# Antibody Fv variants against a Streptomyces polymer-forming cytoskeletal protein

The starting design is an antibody Fv that sits mainly on loops of its target, a polymer-forming cytoskeletal protein from Streptomyces, and reaches the adjoining strands.

Target: MVETNGVHHLLVTVGEHHKLSGMAPKGIRVVSGGHLDLRGVAGRVTVEEGATARIHGMVTGGLYNMGGDVEVYGMVHDGVHDLGETTSRIAPGAVIS

Starting design: VH: QVQLQESGPGLVKPSQTLSLTCSFSGFSLSDIYFKAGWIRQPSGKGLEWLAYINGNGKANYNPSLKSRLTISKDTSKNQVSLKITSVTAADTAVYFCARIDTAFFDYWGQGTLVTVSS VL: DIQMTQSTSSLSASVGDRVTITCRASQRIGGLLAWYQQKPGKAVKLLIYYASLLESGVPSRFSGSGSGTDYTLTISSLQQEDFATYFCQQSWLSTWTFGQGTKLEIK

Predicted complex (target, then binder):
Amino acid sequence: MVETNGVHHLLVTVGEHHKLSGMAPKGIRVVSGGHLDLRGVAGRVTVEEGATARIHGMVTGGLYNMGGDVEVYGMVHDGVHDLGETTSRIAPGAVIS
Amino acid sequence: QVQLQESGPGLVKPSQTLSLTCSFSGFSLSDIYFKAGWIRQPSGKGLEWLAYINGNGKANYNPSLKSRLTISKDTSKNQVSLKITSVTAADTAVYFCARIDTAFFDYWGQGTLVTVSS
Amino acid sequence: DIQMTQSTSSLSASVGDRVTITCRASQRIGGLLAWYQQKPGKAVKLLIYYASLLESGVPSRFSGSGSGTDYTLTISSLQQEDFATYFCQQSWLSTWTFGQGTKLEIK
């Protein structure tokens, strides 16, 4: 388990279990085998086939599901875009714009 | 180096359609990471966001102007265009295009003046 | 729409001064706020994003702070090249708005 709560000034690539409570303003790419638990703030989030994302915090640059296992509980600006074979699951209390 | 260049008509008559084009270099509009948008500034006034188009081609518009605006993207030419229909003198402004990284305008063009006048 | 208010339209200062420019949102914007610098004849420059993060290549004398509805841009020691107009911008949800600007003039 990788856990981070600082500011990541570059794009973050998640290839294992990662709990992010800080900021990734330049975005997050969750690659196959990666499991993102987002509690903080991220720019764009991309979730590839074979990846998992659980969005409890805020995505400010859009969420792009390319065929992964995605659940949204928090807030996503600029939409959730299901561009692969899977559909992101949106919890009742989530805010999507 | 990232560079943006607006191209516009300079002068447009009332009721006509204003068409603007922004040419980008130093990055590709086919990169889904980046968005592009338009901002305007009437002489001596503040900045007004008009529209942006996201990486997968979906558009977002300023609600107060939405009925008159169309933003589009041509990734083969690395260009973004904006049309504003039924222009009036209130549309006279300097028009800027800008790249958007996530939610913030990280690179701007120099701007192009458009005057709406008979 | 979320209104962004910069209560000061013009501010006079001298080189070396500490300058604070304020921006107030009509509702909470979750820190989705940027500061821009505009000079005549030059492209607008992003200074601060996410309320407090310094854009690459921007001098460290610039800093941003704030949360909720109240945000500030601070220049810790004003330089000659800092005389410009400064705008805040919010990017909450689907409608983005700018403050009306604060012109920083040489005294």
């Amino acid at each position: 388990m990788v856990e981070t709560n600082g500011v990541h000034h570059l794009l973050v690539t998640v290839g294992e279990h990662h709990k992010l409570s800080g900021m990734a303003p330049k975005g997050i790419r969750v690659v196959s085998g990666g499991h993102l638990d987002l509690r903080g703030v991220a720019g764009r989030v991309t979730v590839e086939e074979g990846a998992t994302a659980r969005i409890h915090g805020m995505v400010t640059g859009g969420l792009y599901n390319m065929g992964g296992d995605v659940e949204v509980y928090g807030m996503v600006h600029d939409g959730v875009h299901d561009l692969g074979e899977t559909t992101s699951r949106i919890a009742p209390g989530a805010v999507i714009s | 180096q990232v560079q943006l260049q607006e191209s516009g008509p300079g002068l447009v008559k009332p009721s006509q359609t204003l068409s603007l084009t922004c040419s980008f270099s130093g990055f590709s509009l086919s990169d889904i990471y980046f968005k592009a948008g338009w901002i305007r500034q009437p002489s001596g006034k503040g900045l007004e966001w008009l529209a942006y188009i996201n990486g997968n081609g979906k558009a977002n518009y300023n609600p107060s102007l939405k009925s008159r605006l169309t933003i589009s993207k041509d990734t083969s030419k690395n260009q973004v265009s904006l049309k504003i229909t039924s222009v009036t003198a209130a549309d006279t402004a300097v028009y800027f295009c800008a790249r958007i990284d996530t939610a913030f305008f990280d690179y701007w063009g120099q701007g192009t003046l458009v005057t709406v006048s008979s | 729409d979320i209104q962004m208010t910069q209560s000061t339209s013009s501010l006079s200062a001298s080189v070396g001064d500490r300058v604070t420019i304020t921006c107030r949102a009509s509702q909470r914007i979750g820190g989705l706020l940027a500061w821009y610098q505009q000079k005549p004849g030059k492209a607008v420059k992003l200074l601060i994003y996410y309320a407090s993060l310094l854009e690459s290549g921007v001098p460290s004398r610039f800093s941003g702070s704030g949360s909720g509805t109240d945000y500030t841009l601070t220049i810790s020691s004003l330089q000659q090249e800092d005389f410009a107009t400064y705008f805040c911008q919010q990017s909450w949800l689907s409608t983005w708005t700018f403050g009306q600007g604060t012109k920083l003039e040489i005294k």

All structures and changes in binding described here come from computation rather than measurement. Numbering is sequential along each chain; H: and L: mark the binder's heavy and light chains, and target residues have no prefix.

The heavy chain supplies most of the polar contacts. H:K35 forms a salt bridge with D78, H:Y52 hydrogen-bonds to the same residue, and H:D101 pairs with K26. The light chain covers a more hydrophobic surface, with L:Y50 against M23, P25, V41 and T60, and L:W92 against M75 and H77. Each mutant is compared with the parent sequence, meaning the best design up to that point.

## 1. L:Y49→D

The framework mutant L:Y49→D is predicted to bind much more weakly. The tyrosine rests against P25 and K26, whereas the mutant cannot be placed reliably on the target. Aspartate could in principle pair with K26, but it is probably too short and polar to replace the ring.

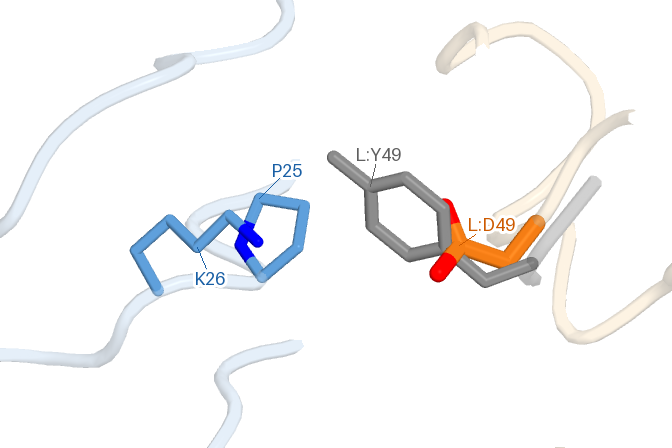
L:Y49→D near P25 and K26, with the old side chain gray, the new one orange and target residues blue. Here and below, any dashes link polar atoms that lie close in one sampled model; the description keeps to bonds found in a majority of the models.

## 2. L:L53→E

With L:L53→E in CDR-L2, predicted binding is far weaker. Leucine lies against V7 and P25; glutamate retains only V7, and the binder sits differently. A charge appears poorly suited to this nonpolar patch.

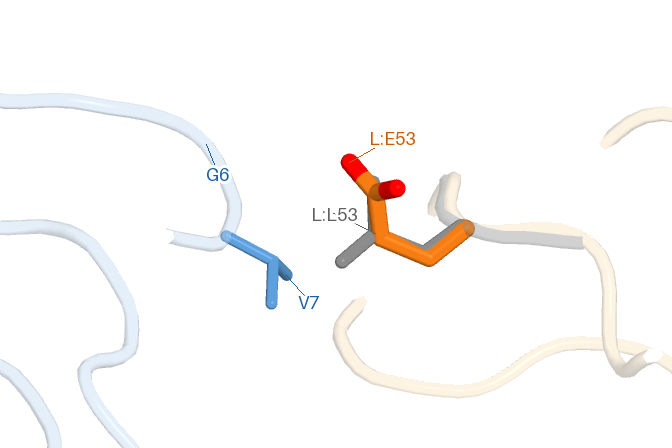
L:L53→E with G6 and V7, the old binder overlaid on the new pose.

## 3. H:T102→R

H:T102→R in CDR-H3 sharply weakens predicted binding. Threonine hydrogen-bonds to the P25 backbone and fits against G43 and T60. Arginine yields no dependable model of the complex, possibly because a long, charged side chain has no room there.

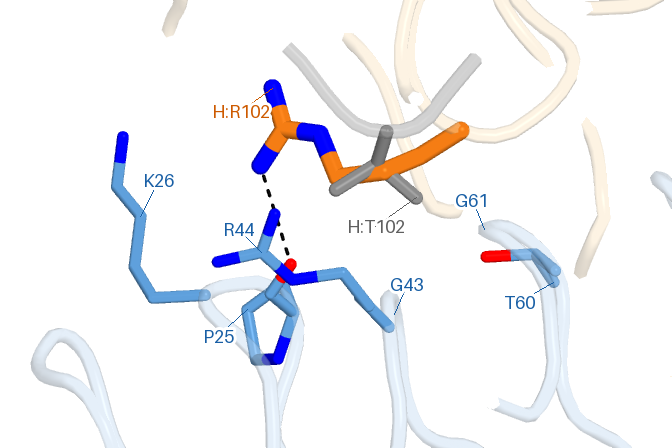
H:T102→R among P25, K26, G43, R44, T60 and G61.

## 4. H:N54→F

The CDR-H2 mutant H:N54→F is expected to bind much more weakly. Asparagine only grazes Y64, D78 and H81, so little direct contact is at stake. The rigid ring may crowd this site, although the mutant's placement is too uncertain to show it.

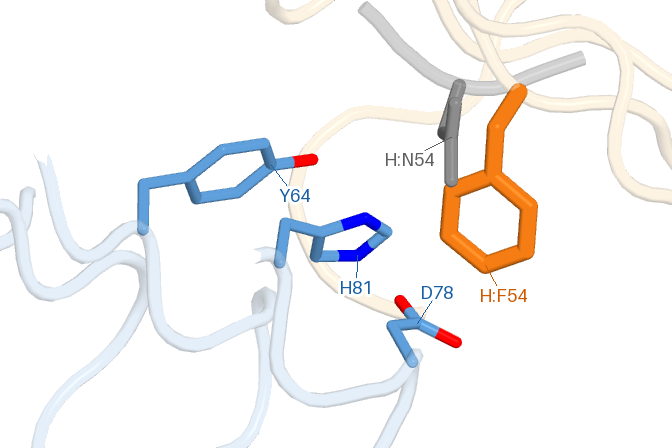
H:N54→F beside Y64, D78 and H81.

## 5. H:N54→L and L:W92→F

Combining H:N54→L with L:W92→F in CDR-L3 gives far weaker predicted binding. The leucine settles against D78. The phenylalanine trades tryptophan's packing with M75 and H77 for contact with M58, and its backbone hydrogen-bonds to H77. Elsewhere, H:I32 loses R44 and Y64. This mutant alone cannot show which edit is responsible.

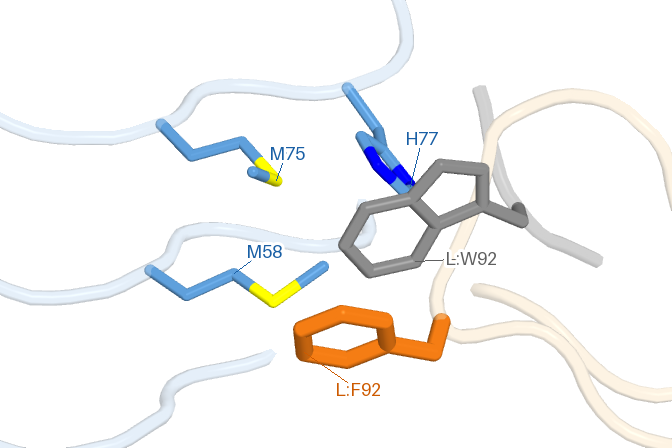
L:W92→F with M58, M75 and H77.

## 6. H:N60→H

The H:N60→H mutant, edited in CDR-H2, is predicted to bind far more weakly. Asparagine makes only marginal contact with D78, and histidine gives no trustworthy bound structure. The contacts do not explain so large a loss.

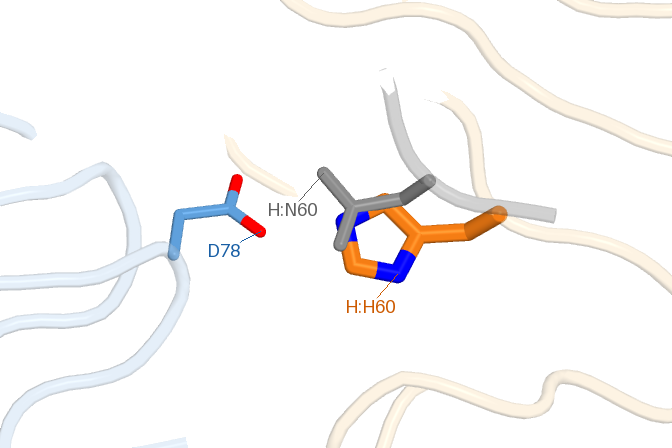
H:N60→H next to D78.

## 7. L:W92→F

On its own, L:W92→F greatly weakens predicted binding. The mutant has no well-defined placement, which suggests that tryptophan's broader ring is needed against M75 and H77. This edit could therefore suffice to explain mutant 5.

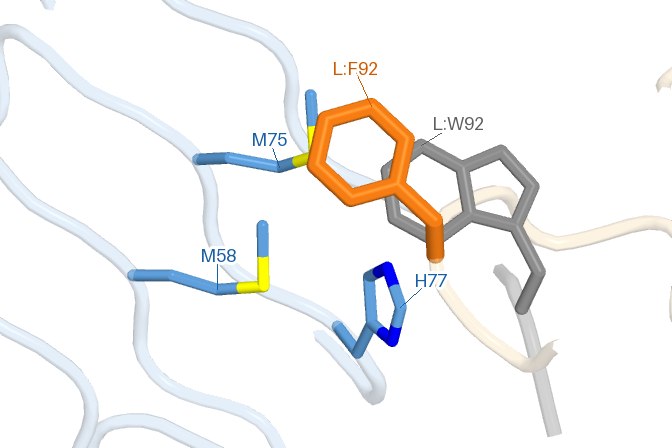
L:W92→F beside M58, M75 and H77.

## 8. H:N54→F and L:W92→F

A mutant with both H:N54→F and L:W92→F is also predicted to bind much more weakly. As with either edit alone, no reliable complex emerges, and neither appears to compensate for the other. The starting design remains the parent sequence.

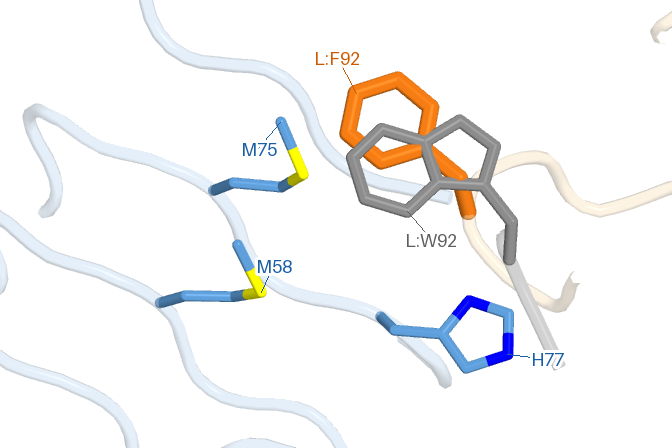
The L:W92→F edit, shown with M58, M75 and H77.

## 9. H:K58→R

With H:K58→R in CDR-H2, the Fv is predicted to bind more tightly. Lysine only skims H81, while arginine lies against D78, forms a salt bridge with it and hydrogen-bonds to the S97 backbone. Nearby, H:N54 gains a hydrogen bond to D78, although L:Y49 loses its packing with P25. Since the charge is unchanged, the benefit probably comes from the reach and hydrogen-bonding capacity of the guanidinium group. The edit enters the parent sequence.

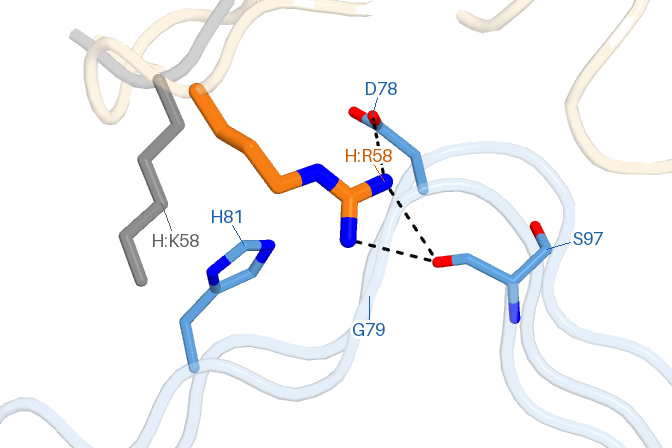
H:K58→R with D78, G79, H81 and S97.

## 10. H:D31→G and L:L32→V

Together, H:D31→G in CDR-H1 and L:L32→V in CDR-L1 weaken predicted binding. Glycine gives up a faint contact with R44, and valine meets V41 instead of T60 and H77. H:Y52 also loses its hold on D78, which may outweigh new packing elsewhere. The effects of the edits cannot be separated, and neither is kept.

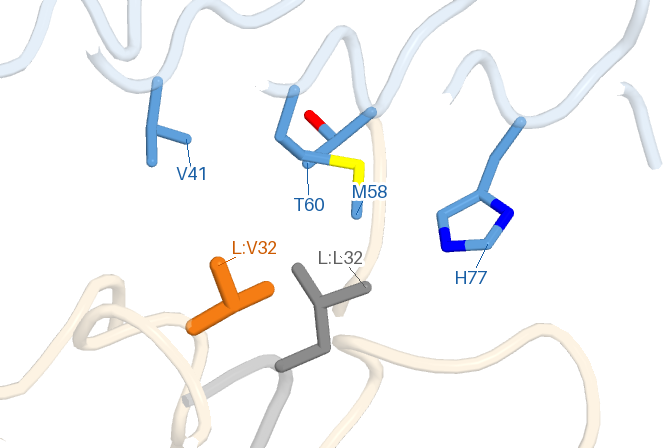
L:L32→V among V41, M58, T60 and H77.

## 11. H:N54→L

The H:N54→L mutant is predicted to bind more tightly. Leucine gives up asparagine's hydrogen bond to D78 but stays packed against it, while H:Y33 gains a hydrogen bond to T46 and replaces H:I32 against Y64. Because D78 has other polar partners, a nonpolar neighbour may be affordable, and leucine may fit where the larger, stiffer phenylalanine does not. The edit is carried forward; unlike in mutant 5, it accompanies L:W92 and H:R58.

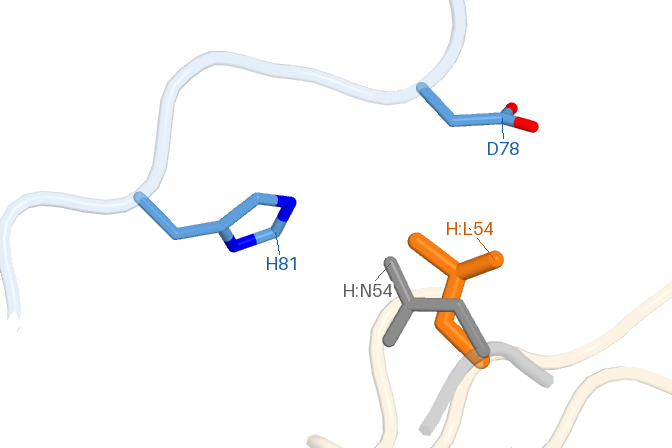
H:N54→L beside D78 and H81.

## 12. H:T102→S and L:W96→Y

Predicted binding tightens when H:T102→S is paired with L:W96→Y in CDR-L3. Threonine in the parent sequence sits against G43 and G61, whereas serine meets T60. Neither L:W96 nor L:Y96 contacts the target consistently, but nearby L:S94 gains hydrogen bonds to D78 and S97. The smaller side chains may let the loops settle closer, though neither edit can be credited alone. Both join the parent sequence.

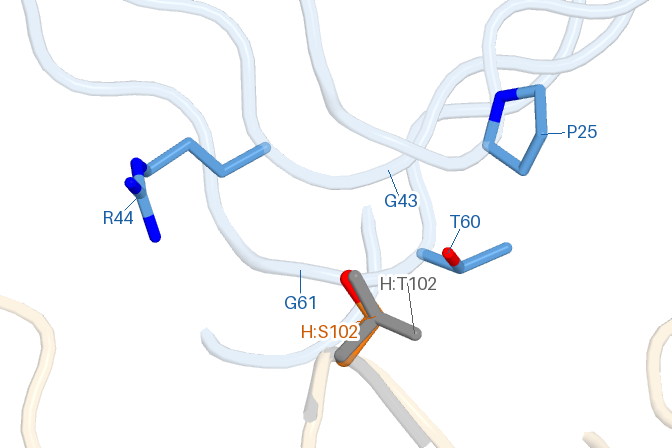
H:T102→S with P25, G43, R44, T60 and G61.

## 13. H:A103→S

H:A103→S in CDR-H3 leaves predicted binding about the same. Alanine just reaches T60, and serine brushes T60 and H77. The added hydroxyl seems to find no useful partner, and the edit is not kept.

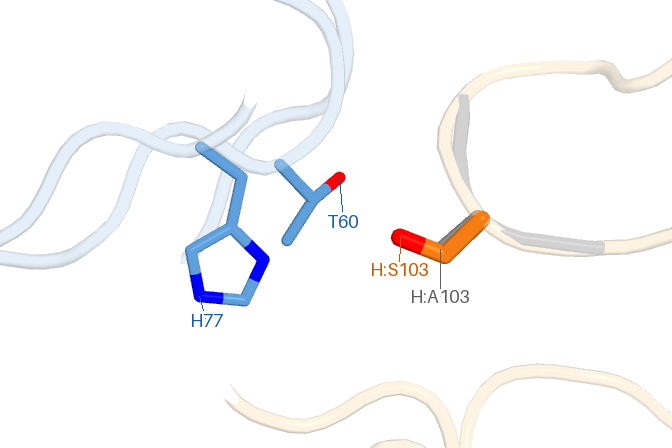
H:A103→S near T60 and H77.

## 14. H:Y33→A

The CDR-H1 mutant H:Y33→A is predicted to bind about as tightly as the parent sequence. Tyrosine lies against R44 and Y64 and hydrogen-bonds to T46, while alanine scarcely reaches R44. H:I32 returns to Y64 and H:R58 gains a hydrogen bond to the D78 backbone, which may offset the loss. The tyrosine stays.

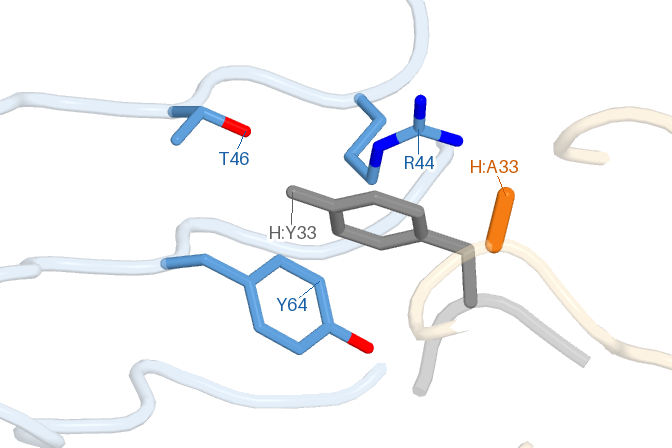
H:Y33→A with R44, T46 and Y64.

## 15. L:L53→Y

With L:L53→Y, the Fv is predicted to bind more weakly. Tyrosine keeps leucine's contacts with V7 and P25 and adds M23, so the contacts alone do not explain the result. Taken with mutant 2, it suggests a preference for a compact, nonpolar side chain. Leucine is retained.

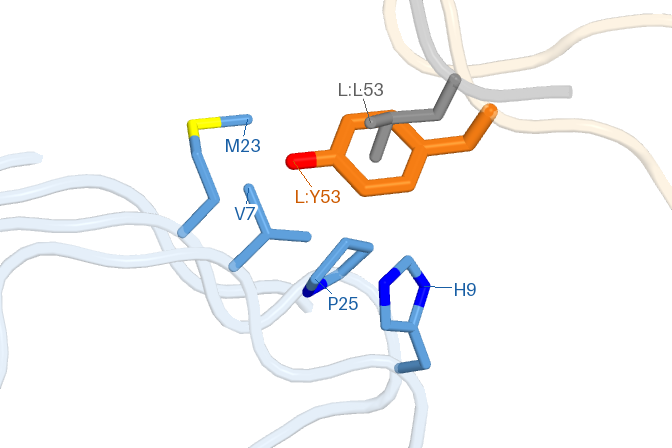
L:L53→Y among V7, H9, M23 and P25.

## 16. L:G30→D

Predicted binding is essentially unchanged by L:G30→D in CDR-L1. Glycine makes glancing contact with M58, and aspartate has no lasting contact with the target, consistent with a position on the rim of the interface. The parent sequence stands.

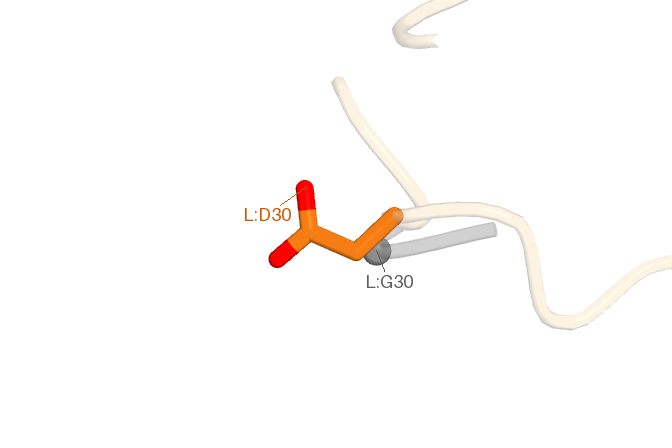
L:G30→D, with no target residue close enough to be drawn.

## The final design and what the target favors

The best design overall is mutant 12, which carries H:N54→L, H:K58→R, H:T102→S and L:W96→Y. It is predicted to bind much more tightly than the starting design, and its interface is modelled with confidence.

Final design: VH: QVQLQESGPGLVKPSQTLSLTCSFSGFSLSDIYFKAGWIRQPSGKGLEWLAYILGNGRANYNPSLKSRLTISKDTSKNQVSLKITSVTAADTAVYFCARIDSAFFDYWGQGTLVTVSS VL: DIQMTQSTSSLSASVGDRVTITCRASQRIGGLLAWYQQKPGKAVKLLIYYASLLESGVPSRFSGSGSGTDYTLTISSLQQEDFATYFCQQSWLSTYTFGQGTKLEIK

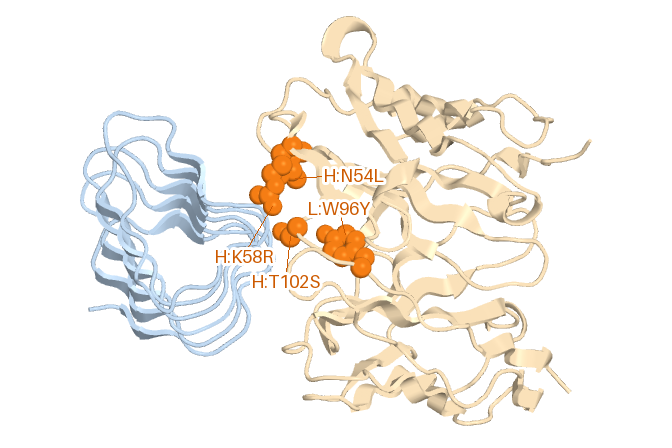
The whole final complex, with the target pale blue, the binder pale orange and side chains that differ from the start as orange spheres.

The predictions favor a binder that surrounds D78 with positive charge and hydrogen-bond donors. H:K35 supplies a salt bridge, H:Y52 and L:S94 supply hydrogen bonds, and H:R58 lies against D78 while bonding to the S97 backbone. Beside them, H:L54 is preferred to asparagine, at least with H:R58 present. Elsewhere, the acidic H:D101 pairs with K26.

On the more hydrophobic surface, the predictions favor a broad aromatic ring at L:W92, against M58 and M75, and a compact aliphatic side chain at L:L53, against V7 and P25. L:Y50, L:L32 and L:L93 complete this packing, and the small H:S102 fits against T60. Several of these roles, including those of H:K35, H:Y52, H:D101 and L:Y50, rest on modelled contacts alone. H:Y33, H:A103 and L:G30 each tolerate the replacement tried.

The predictions argue against the charged replacements L:Y49→D, L:L53→E and H:T102→R, the added rings of H:N54→F, H:N60→H and L:L53→Y, and the smaller ring of L:W92→F.